# Interface substitutions in a nanobody designed against a Vulcanisaeta MoaD family protein

The target is a MoaD family protein from Vulcanisaeta.

Target sequence: MRIKVKFFGDLYELVGAFRIELETPNGLSIRDLIDLISHTFNPKFAEAVLDGDGRLRGEYVVLVNGKAIEWLNGLATKLNDNDEVVFLPPAEGG

Starting nanobody, numbered sequentially along the chain: QVQLVESGGGLVQPGGSLRLSCAASGIISSDYLAGWYRQAPGKQRELVARSISDGRTVYADSVKGRFTISRDNDKSTVYLQMNSLKPEDTAVYYCNIIPNIDGVYRVRGSWGQGTQVTVSS

The predicted pose of the binder on its target:
């Protein structure tokens, strides 16, 4: 399946790309996607978005087709063909 | 779309050097990301070196200071210079080239045949 991903802020700096498109196996979870991005682009990506227990750091937001994964299945959320995933870094004041 | 051919592998003694090449054909953009990966027997494929569009490079800690990624954009060729080789560097080495097409970096889901590097003591 094909997954579209966008990166902003410090995550854009780690990946070196604003928009990517990945060919993936079917049934990829958000956690699997984080691992794939880290393996493909920069191992520091997973360190930035996950804490030491493997949970999403509270200051980051992950959207699947505009919905935050907290309203889905969290990091276990499964992706479908042509899904768009957005990784948003911590918001700054203002 | 893009066809990749890895070459330059071989058998080398510890402390030796090799230079790997990744020749790409079918690239329609000079804006691309490039990387080298390796897979040792019984292990998962791991990132070795990657160039980023802003000119920065990322290296695995185990190869930092010994390996250098470079590229020749005129020839659509990516290189990995490997110095001070160790038995732990024995693996099949793969390249990946991720072209920017219409503002999107498109990552392939498939890998080439790779090139075998064997460092034997």
């Amino acid at each position: 399946m094909r997954i579209k991903v966008k990166f902003f802020g410090d995550l854009y700096e780690l990946v070196g790309a604003f928009r990517i498109e990945l060919e993936t196996p079917n049934g990829l979870s958000i956690r699997d996607l984080i691992d794939l991005i880290s393996h493909t682009f920069n191992p520091k990506f997973a360190e930035a978005v996950l804490d030491g227990d493997g949970r999403l750091r509270g200051e980051y937001v992950v959207l699947v087709n505009g919905k935050a994964i907290e309203w889905l299945n969290g990091l276990a959320t499964k992706l479908n063909d042509n899904d768009e995933v957005v990784f948003l870094p911590p918001a700054e004041g203002g | 779309q893009v066809q990749l051919v890895e070459s330059g592998g071989g058998l080398v003694q510890p402390g030796g050097s090799l230079r790997l090449s990744c020749a790409a054909s079918g690239i329609i953009s000079s804006d691309y990301l490039a990387g080298w990966y390796r897979q040792a027997p019984g292990k998962q494929r791991e990132l070795v070196a990657r160039s980023i569009s802003d000119g920065r490079t990322v290296y695995a800690d185990s190869v930092k200071g010994r390996f250098t990624i470079s590229r020749d954009n005129d020839k659509s060729t990516v290189y990995l210079q490997m110095n001070s080789l160790k038995p732990e560097d024995t693996a099949v080495y793969y390249c990946n080239i991720i072209p920017n097409i219409d503002g999107v970096y498109r990552v392939r889901g498939s890998w080439g045949q790779g090139t075998q590097v064997t460092v034997s003591s």

All structures and changes in binding described here are computational predictions, not measurements.

## The CDR3 strand and CDR2

The first mutant of the starting design, which serves as the initial reference, has asparagine in place of Ser53 and glutamate in place of Tyr105. Ser53 hydrogen-bonds to the backbone of target Gly16, while Tyr105 rests against target Ala17 and pairs its backbone with target Arg19 and Glu21. The predicted interface is plausibly far less stable. No reliable pose emerges, and neither substitution can be blamed alone.

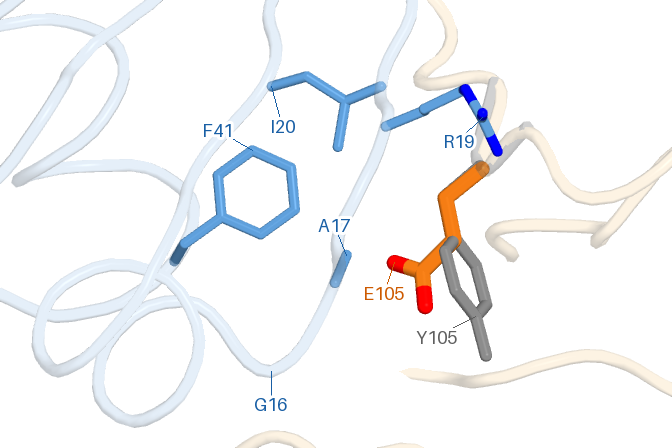
Glutamate (orange) in place of Tyr105 (gray), with target Ala17, Arg19, Ile20 and Phe41 (blue). The close-ups each come from a single predicted structure, whose polar contacts are dashed; the text follows the consensus of the predictions, so the two can differ.

The next mutant has threonine in place of Val104, which contacts target Arg19, Ile20 and Glu21, and aspartate in place of Gly109, which grazes target Glu23. Its modelled engagement with the target likely remains steady, and the reference stands. Thr104 retains the Ile20 and Glu21 contacts, probably because it shares valine's branched shape, and Asp109 stays peripheral.

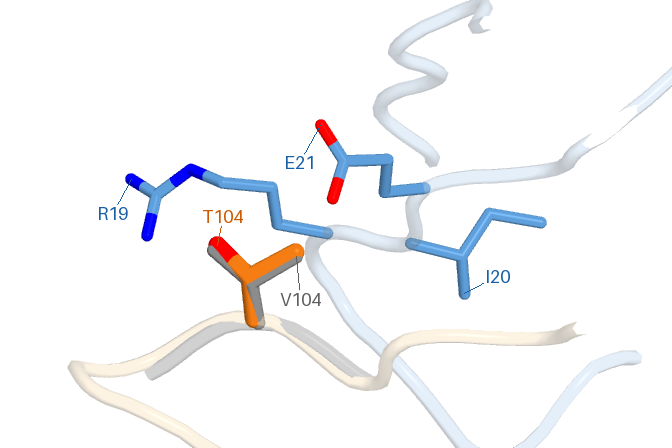
Threonine in place of Val104, with target Arg19, Ile20 and Glu21.

A broader mutant puts phenylalanine in place of both Ile52 and Ile98, tryptophan in place of Tyr105 and arginine in place of Val107. The isoleucines touch target Gly16 and Phe41, respectively. Val107 extends Tyr105's backbone pairing along target Glu21 and Glu23 and lies against target Leu22 and Phe41. This mutant is expected to bind far less tightly than the reference. It cannot be placed with confidence; added bulk or a charge in a hydrophobic site may be responsible.

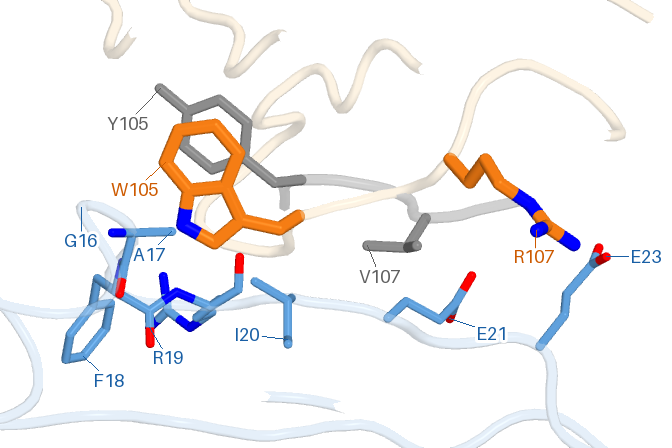
Tryptophan in place of Tyr105 and arginine in place of Val107, overlaid on the reference pose, with target Ala17, Glu21 and Glu23.

In CDR2, tyrosine in place of Arg50 accompanies lysine in place of Arg56. Arg50 hydrogen-bonds to the target backbone at Val15 and Phe41 and leans on Phe41; Arg56 holds target Glu13 through a salt bridge and a hydrogen bond. If both substitutions are made, predicted binding is likely to be comparable, and they are not retained. Tyr50 keeps the Val15 bond and Phe41 packing, while Lys56 makes no lasting contact, suggesting that the salt bridge is dispensable.

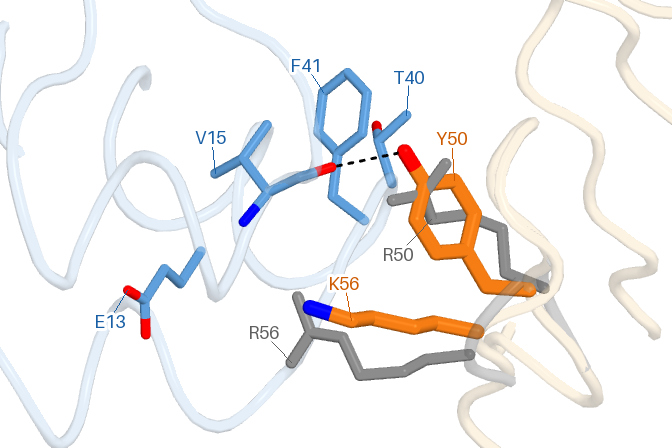
Tyrosine in place of Arg50 and lysine in place of Arg56, with target Glu13, Val15 and Phe41.

Another mutant combines aspartate in place of Ser30, phenylalanine in place of Ile52, tryptophan in place of Tyr105 and glutamate in place of Arg106. Ser30 has no stable partner, Ile52 and Tyr105 touch target Gly16 and Ala17, and Arg106 forms a salt bridge with target Glu21. Judged against the reference, the set confers diminished predicted binding. The pose is too uncertain for contacts to explain the loss.

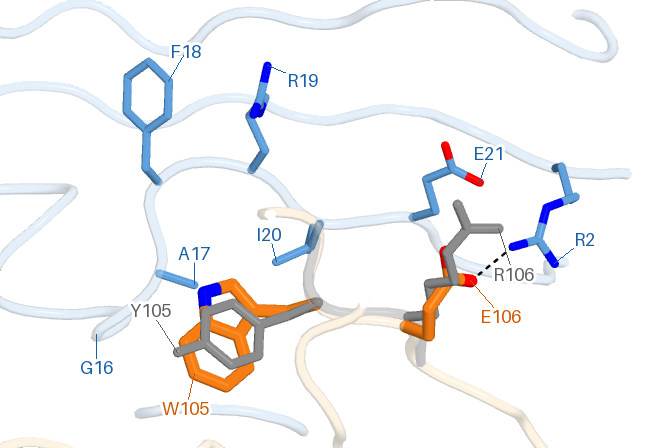
Tryptophan in place of Tyr105 and glutamate in place of Arg106, with target Arg2, Ala17 and Glu21.

Leucine in place of Tyr105, beside target Ala17, is paired with threonine in place of Val58, which touches target Asn42. The computed interface is plausibly less stable. The nanobody shifts, and Leu105 reaches target Ile20 and Phe41 but loses the backbone bond to target Arg19. Binder Thr58 disengages, and binder Leu33 leaves Phe41. New contacts farther along CDR3 apparently do not compensate.

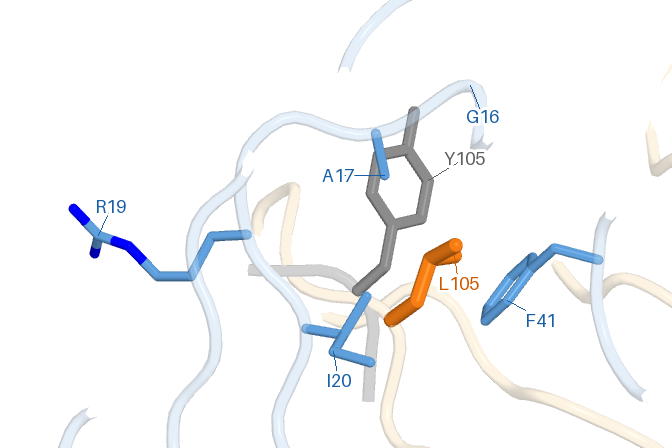
Leucine in place of Tyr105, with target Ala17, Arg19, Ile20 and Phe41.

Tryptophan in place of Tyr105 is then tested alone, enlarging the ring that meets target Ala17. Predicted engagement with the target likely fades. There is no dependable pose to inspect, but this substitution is enough to cause a loss, so an aromatic ring as such does not appear to satisfy the site.

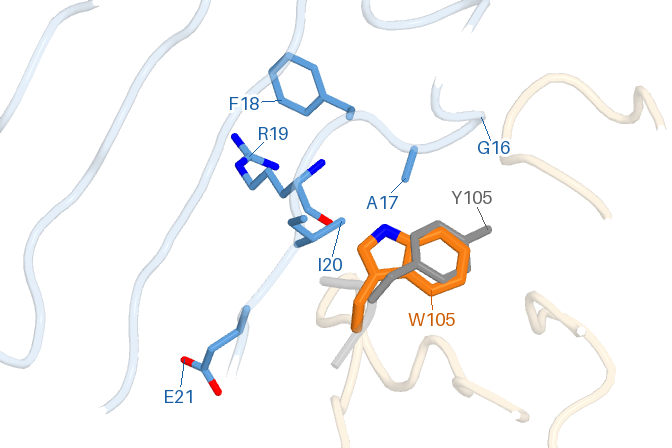
Tryptophan in place of Tyr105, overlaid on the reference pose, with target Gly16 through Glu21.

Asparagine in place of Arg108 shortens a residue that only brushes target Glu23. In the model, this mutant should bind about as well as the reference, which is kept. Asn108 has no persistent contact, and target Phe41 loses its packing with binder Leu33 and its hydrogen bond from binder Arg50. These interactions seem to contribute little here.

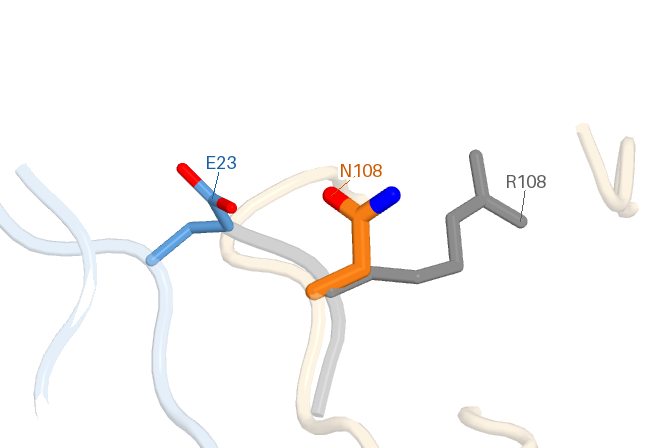
Asparagine in place of Arg108, with target Glu23.

The next mutant has asparagine in place of Leu33, which contacts target Phe41, and proline in place of Tyr105, which pairs with target Arg19 and Glu21. If both are made, computed binding is likely to be poorer. The pose moves, and binder Asn33 and Ile98 lose Phe41. Pro105 touches target Ala17, Ile20 and Phe41 but no longer bonds to Arg19. Proline's lack of an amide hydrogen and asparagine's polarity could both contribute.

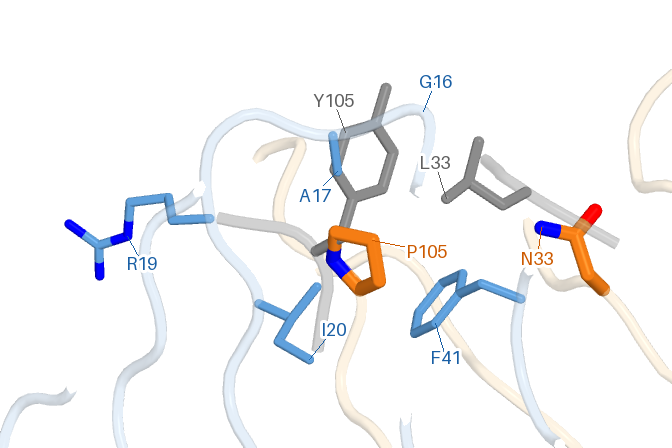
Proline in place of Tyr105 and asparagine in place of Leu33, with target Ala17, Arg19 and Phe41.

## Binder position 104 on the target strand

Alanine in place of Val104 trims the side chain lying across target Arg19, Ile20 and Glu21. Judged against the reference, it confers essentially no change in predicted binding and is not adopted. Ala104 still touches Arg19 and Glu21, so a methyl group seems sufficient.

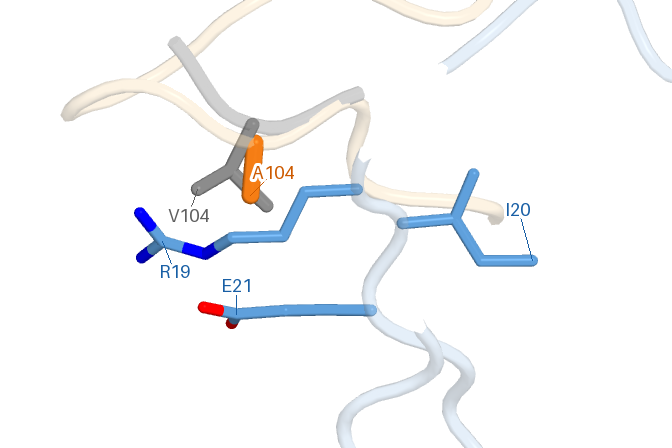
Alanine in place of Val104, with target Arg19, Ile20 and Glu21.

Lysine in place of Val104 brings a long, charged side chain to the same target residues. The modelled interface is plausibly less stable. Lys104 contacts only target Arg19, and both the reduced packing and the neighbouring positive charges may be costly.

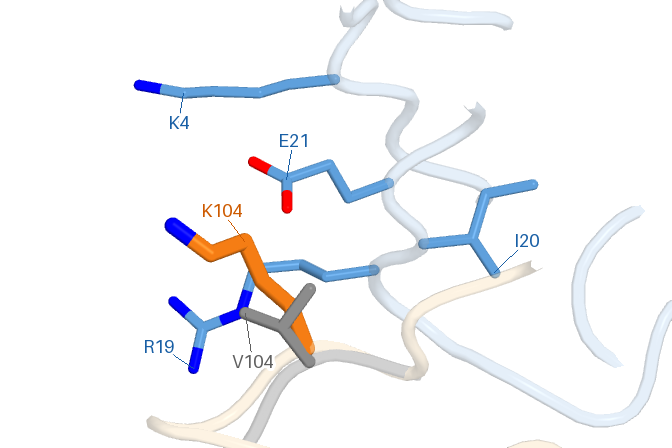
Lysine in place of Val104, with target Lys4, Arg19, Ile20 and Glu21.

Glutamine in place of Val104 presents a long but neutral side chain to that stretch. Computed engagement likely weakens. Gln104 lies against target Lys4 and Arg19, leaving target Ile20 and Glu21. Together with the lysine result, this points to length more than charge as the problem.

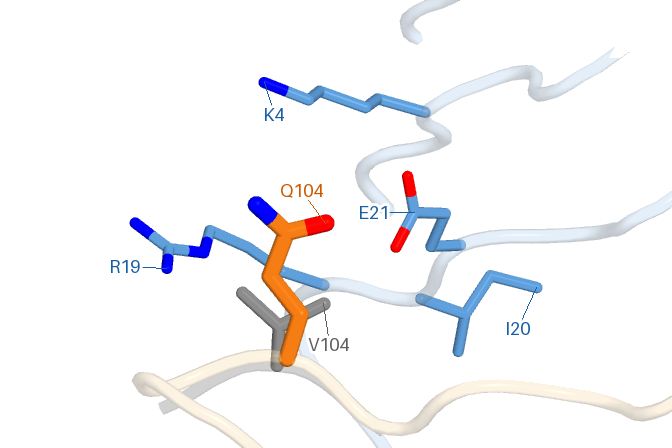
Glutamine in place of Val104, with target Lys4, Arg19, Ile20 and Glu21.

## Around target Gly16 and Glu21

Glycine in place of Ser53 removes the hydroxyl that bonds to the backbone of target Gly16. This mutant is predicted to bind more tightly than the reference and replaces it. Gly53 bonds to Gly16 through its own backbone, and binder Ile52 gains contact with target Val15, although the binder's Leu33 packing and Arg50 hydrogen bond to target Phe41 lapse. Glycine may let CDR2 settle closer to the target loop.

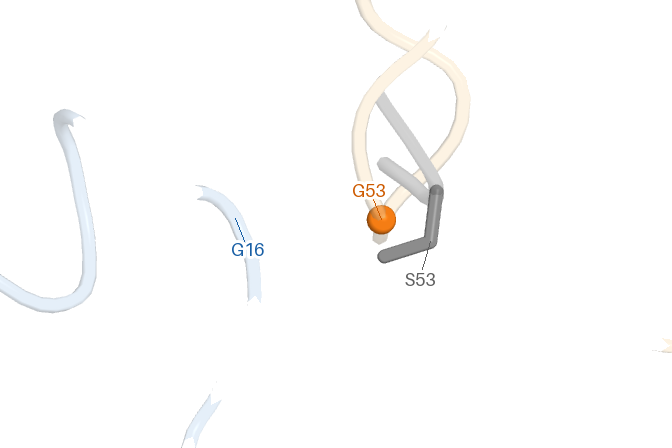
Glycine in place of Ser53, with target Gly16.

On the Gly53 reference, threonine in place of Ile52 joins serine in place of Val104. Ile52 covers target Val15 and Gly16, and Val104 spans target Arg19 to Glu21. With both made, predicted binding is likely to be comparable, and the reference is unchanged. Thr52 loses Val15 and Ser104 loses target Ile20, while binder Leu33 regains target Phe41 and binder Arg50 rearranges its contacts. The gains and losses may cancel.

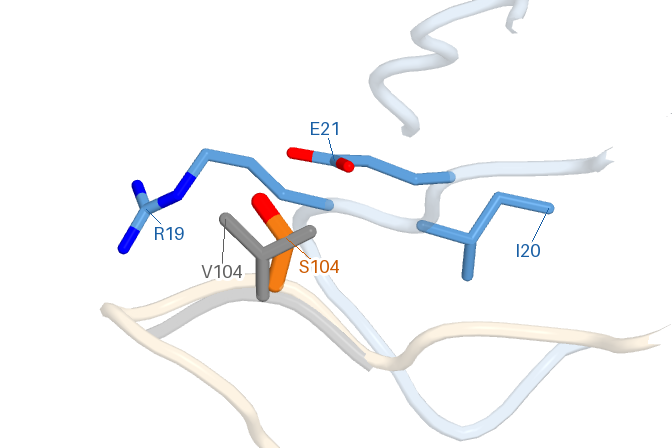
Serine in place of Val104, with target Arg19, Ile20 and Glu21.

Threonine in place of Val104 and aspartate in place of Gly109 now recur alongside Gly53. Val104 still spans target Arg19 to Glu21, and the Gly109 backbone here hydrogen-bonds to target Glu23. Judged against the reference, the pair confers improved predicted binding and is carried forward. Both positions keep their contacts, and binder Val107 adds target Thr40. Because the same pair is neutral with Ser53, its benefit may depend on how Gly53 seats the nanobody.

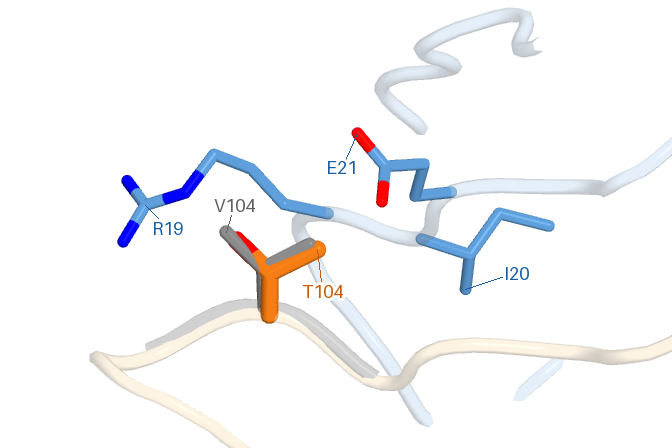
Threonine in place of Val104, with target Arg19, Ile20 and Glu21.

This reference next receives tryptophan in place of Tyr105, which meets target Ala17, and glutamate in place of Arg106, which bridges to target Glu21 near target Arg2. The predicted interface is plausibly less stable. Trp105 preserves tyrosine's contacts, while Glu106 gains a salt bridge to Arg2 but sits against the negatively charged Glu21. Repulsion may contribute, though tryptophan is already unfavorable alone.

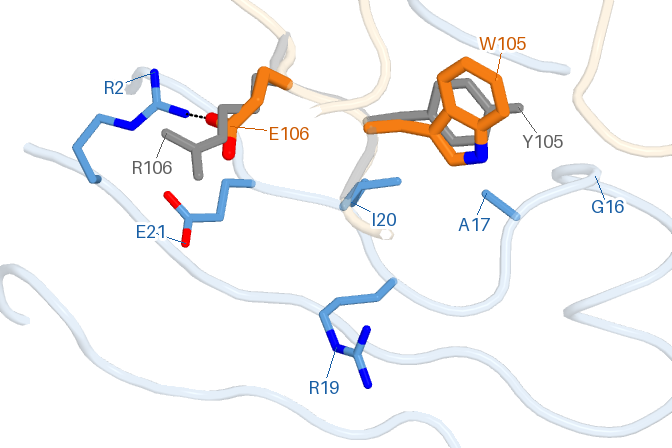
Tryptophan in place of Tyr105 and glutamate in place of Arg106, with target Arg2, Ala17 and Glu21.

Proline in place of Gly53 and glutamine in place of Arg106 alter the partners of target Gly16 and Glu21, respectively. Modelled engagement likely fades sharply. Gln106 hydrogen-bonds to target Arg2 and Glu21, but Pro53 loses Gly16, and binder Ile52 and Val107 lose target Val15 and Thr40. Proline cannot donate a backbone hydrogen bond and may distort CDR2, although the missing salt bridge could also matter.

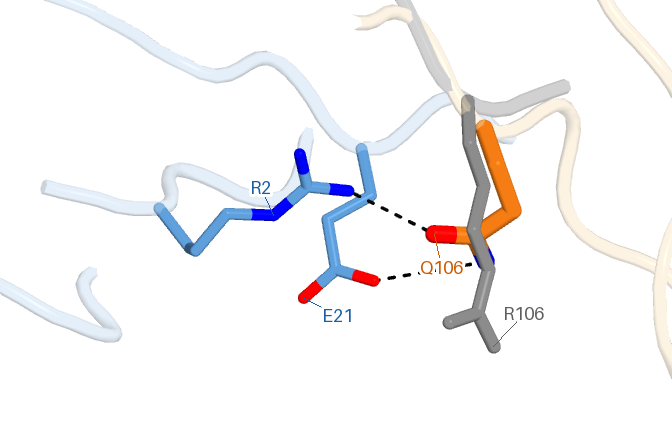
Glutamine in place of Arg106, with target Arg2 and Glu21.

Another mutant carries leucine in place of Ile52, lysine in place of Arg56, isoleucine in place of Thr57 and threonine in place of Ile101. Ile52 touches target Val15 and Gly16, Arg56 bonds to the backbone of target Glu13, and the others have no regular contact. The mutant is expected to bind more tightly and becomes the reference. Leu52 lies against target Val15 and Phe41, Lys56 scarcely reaches Glu13, and Ile57 and Thr101 remain unengaged. Binder Tyr37 and Thr104 gain hydrogen bonds to target His39 and Arg19, respectively. Better hydrophobic packing by Leu52 is a reasonable explanation, but its effect is not isolated.

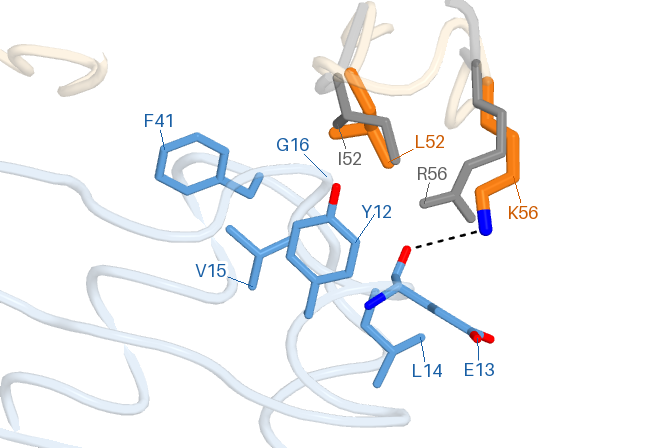
Leucine in place of Ile52 and lysine in place of Arg56, with target Glu13, Val15, Gly16 and Phe41.

Arginine in place of Gly103, which skims target Arg19, is combined with glutamine in place of Arg108, which now rests on target Glu23. If these are made, computed binding is likely to be comparable, and the reference stays. Both new residues touch the target only lightly, and binder Thr104 loses its hydrogen bond to Arg19, which suggests that this bond is not essential.

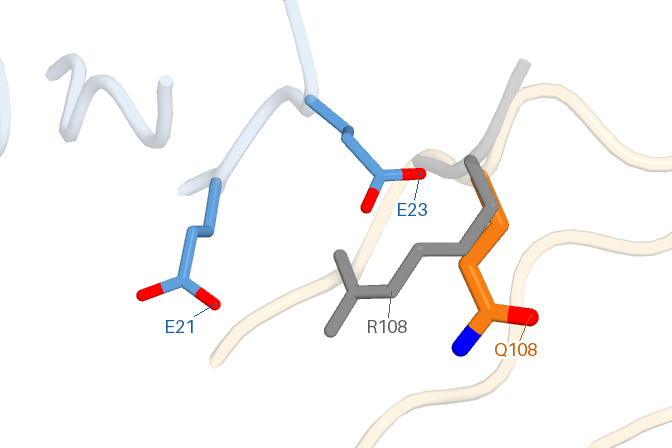
Glutamine in place of Arg108, with target Glu21 and Glu23.

## The whole interface

The best design carries Leu52, Gly53, Lys56, Ile57, Thr101, Thr104 and Asp109. Its interface is modelled with confidence, and it is predicted to bind far better than the starting nanobody.

Final sequence: QVQLVESGGGLVQPGGSLRLSCAASGIISSDYLAGWYRQAPGKQRELVARSLGDGKIVYADSVKGRFTISRDNDKSTVYLQMNSLKPEDTAVYYCNIIPNTDGTYRVRDSWGQGTQVTVSS

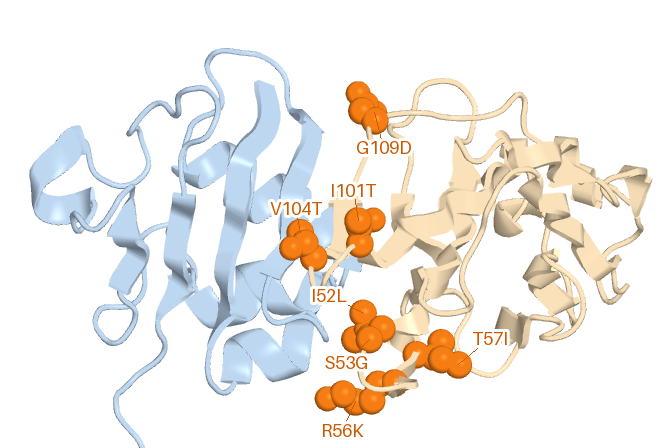
The final complex, with the target pale blue, the binder pale orange and side chains that differ from the start as orange spheres.

The predictions favor a binder whose CDR3 backbone, at positions 105 and 107, pairs with the target strand from Arg19 to Glu23. Tyrosine is preferred at 105, since every mutant replacing it fares worse, although only tryptophan is tested alone. Position 104 suits a compact residue such as threonine. Arg106 complements target Glu21, though it is only ever changed alongside other residues.

They also favor aliphatic side chains around target Phe41, supplied by binder Leu33, Leu52, Ile98 and Val107, with binder Tyr37 and Arg50 hydrogen-bonding to the nearby target backbone. Glycine at 53 allows a direct backbone bond to target Gly16, while binder positions 56, 103 and 108 tolerate the substitutions tried. The predictions argue against long side chains at 104 and replacement of Tyr105. On weaker evidence from combined substitutions, they also disfavor proline at 53, an acid at 106, and added bulk or charge in the aliphatic cluster around target Phe41.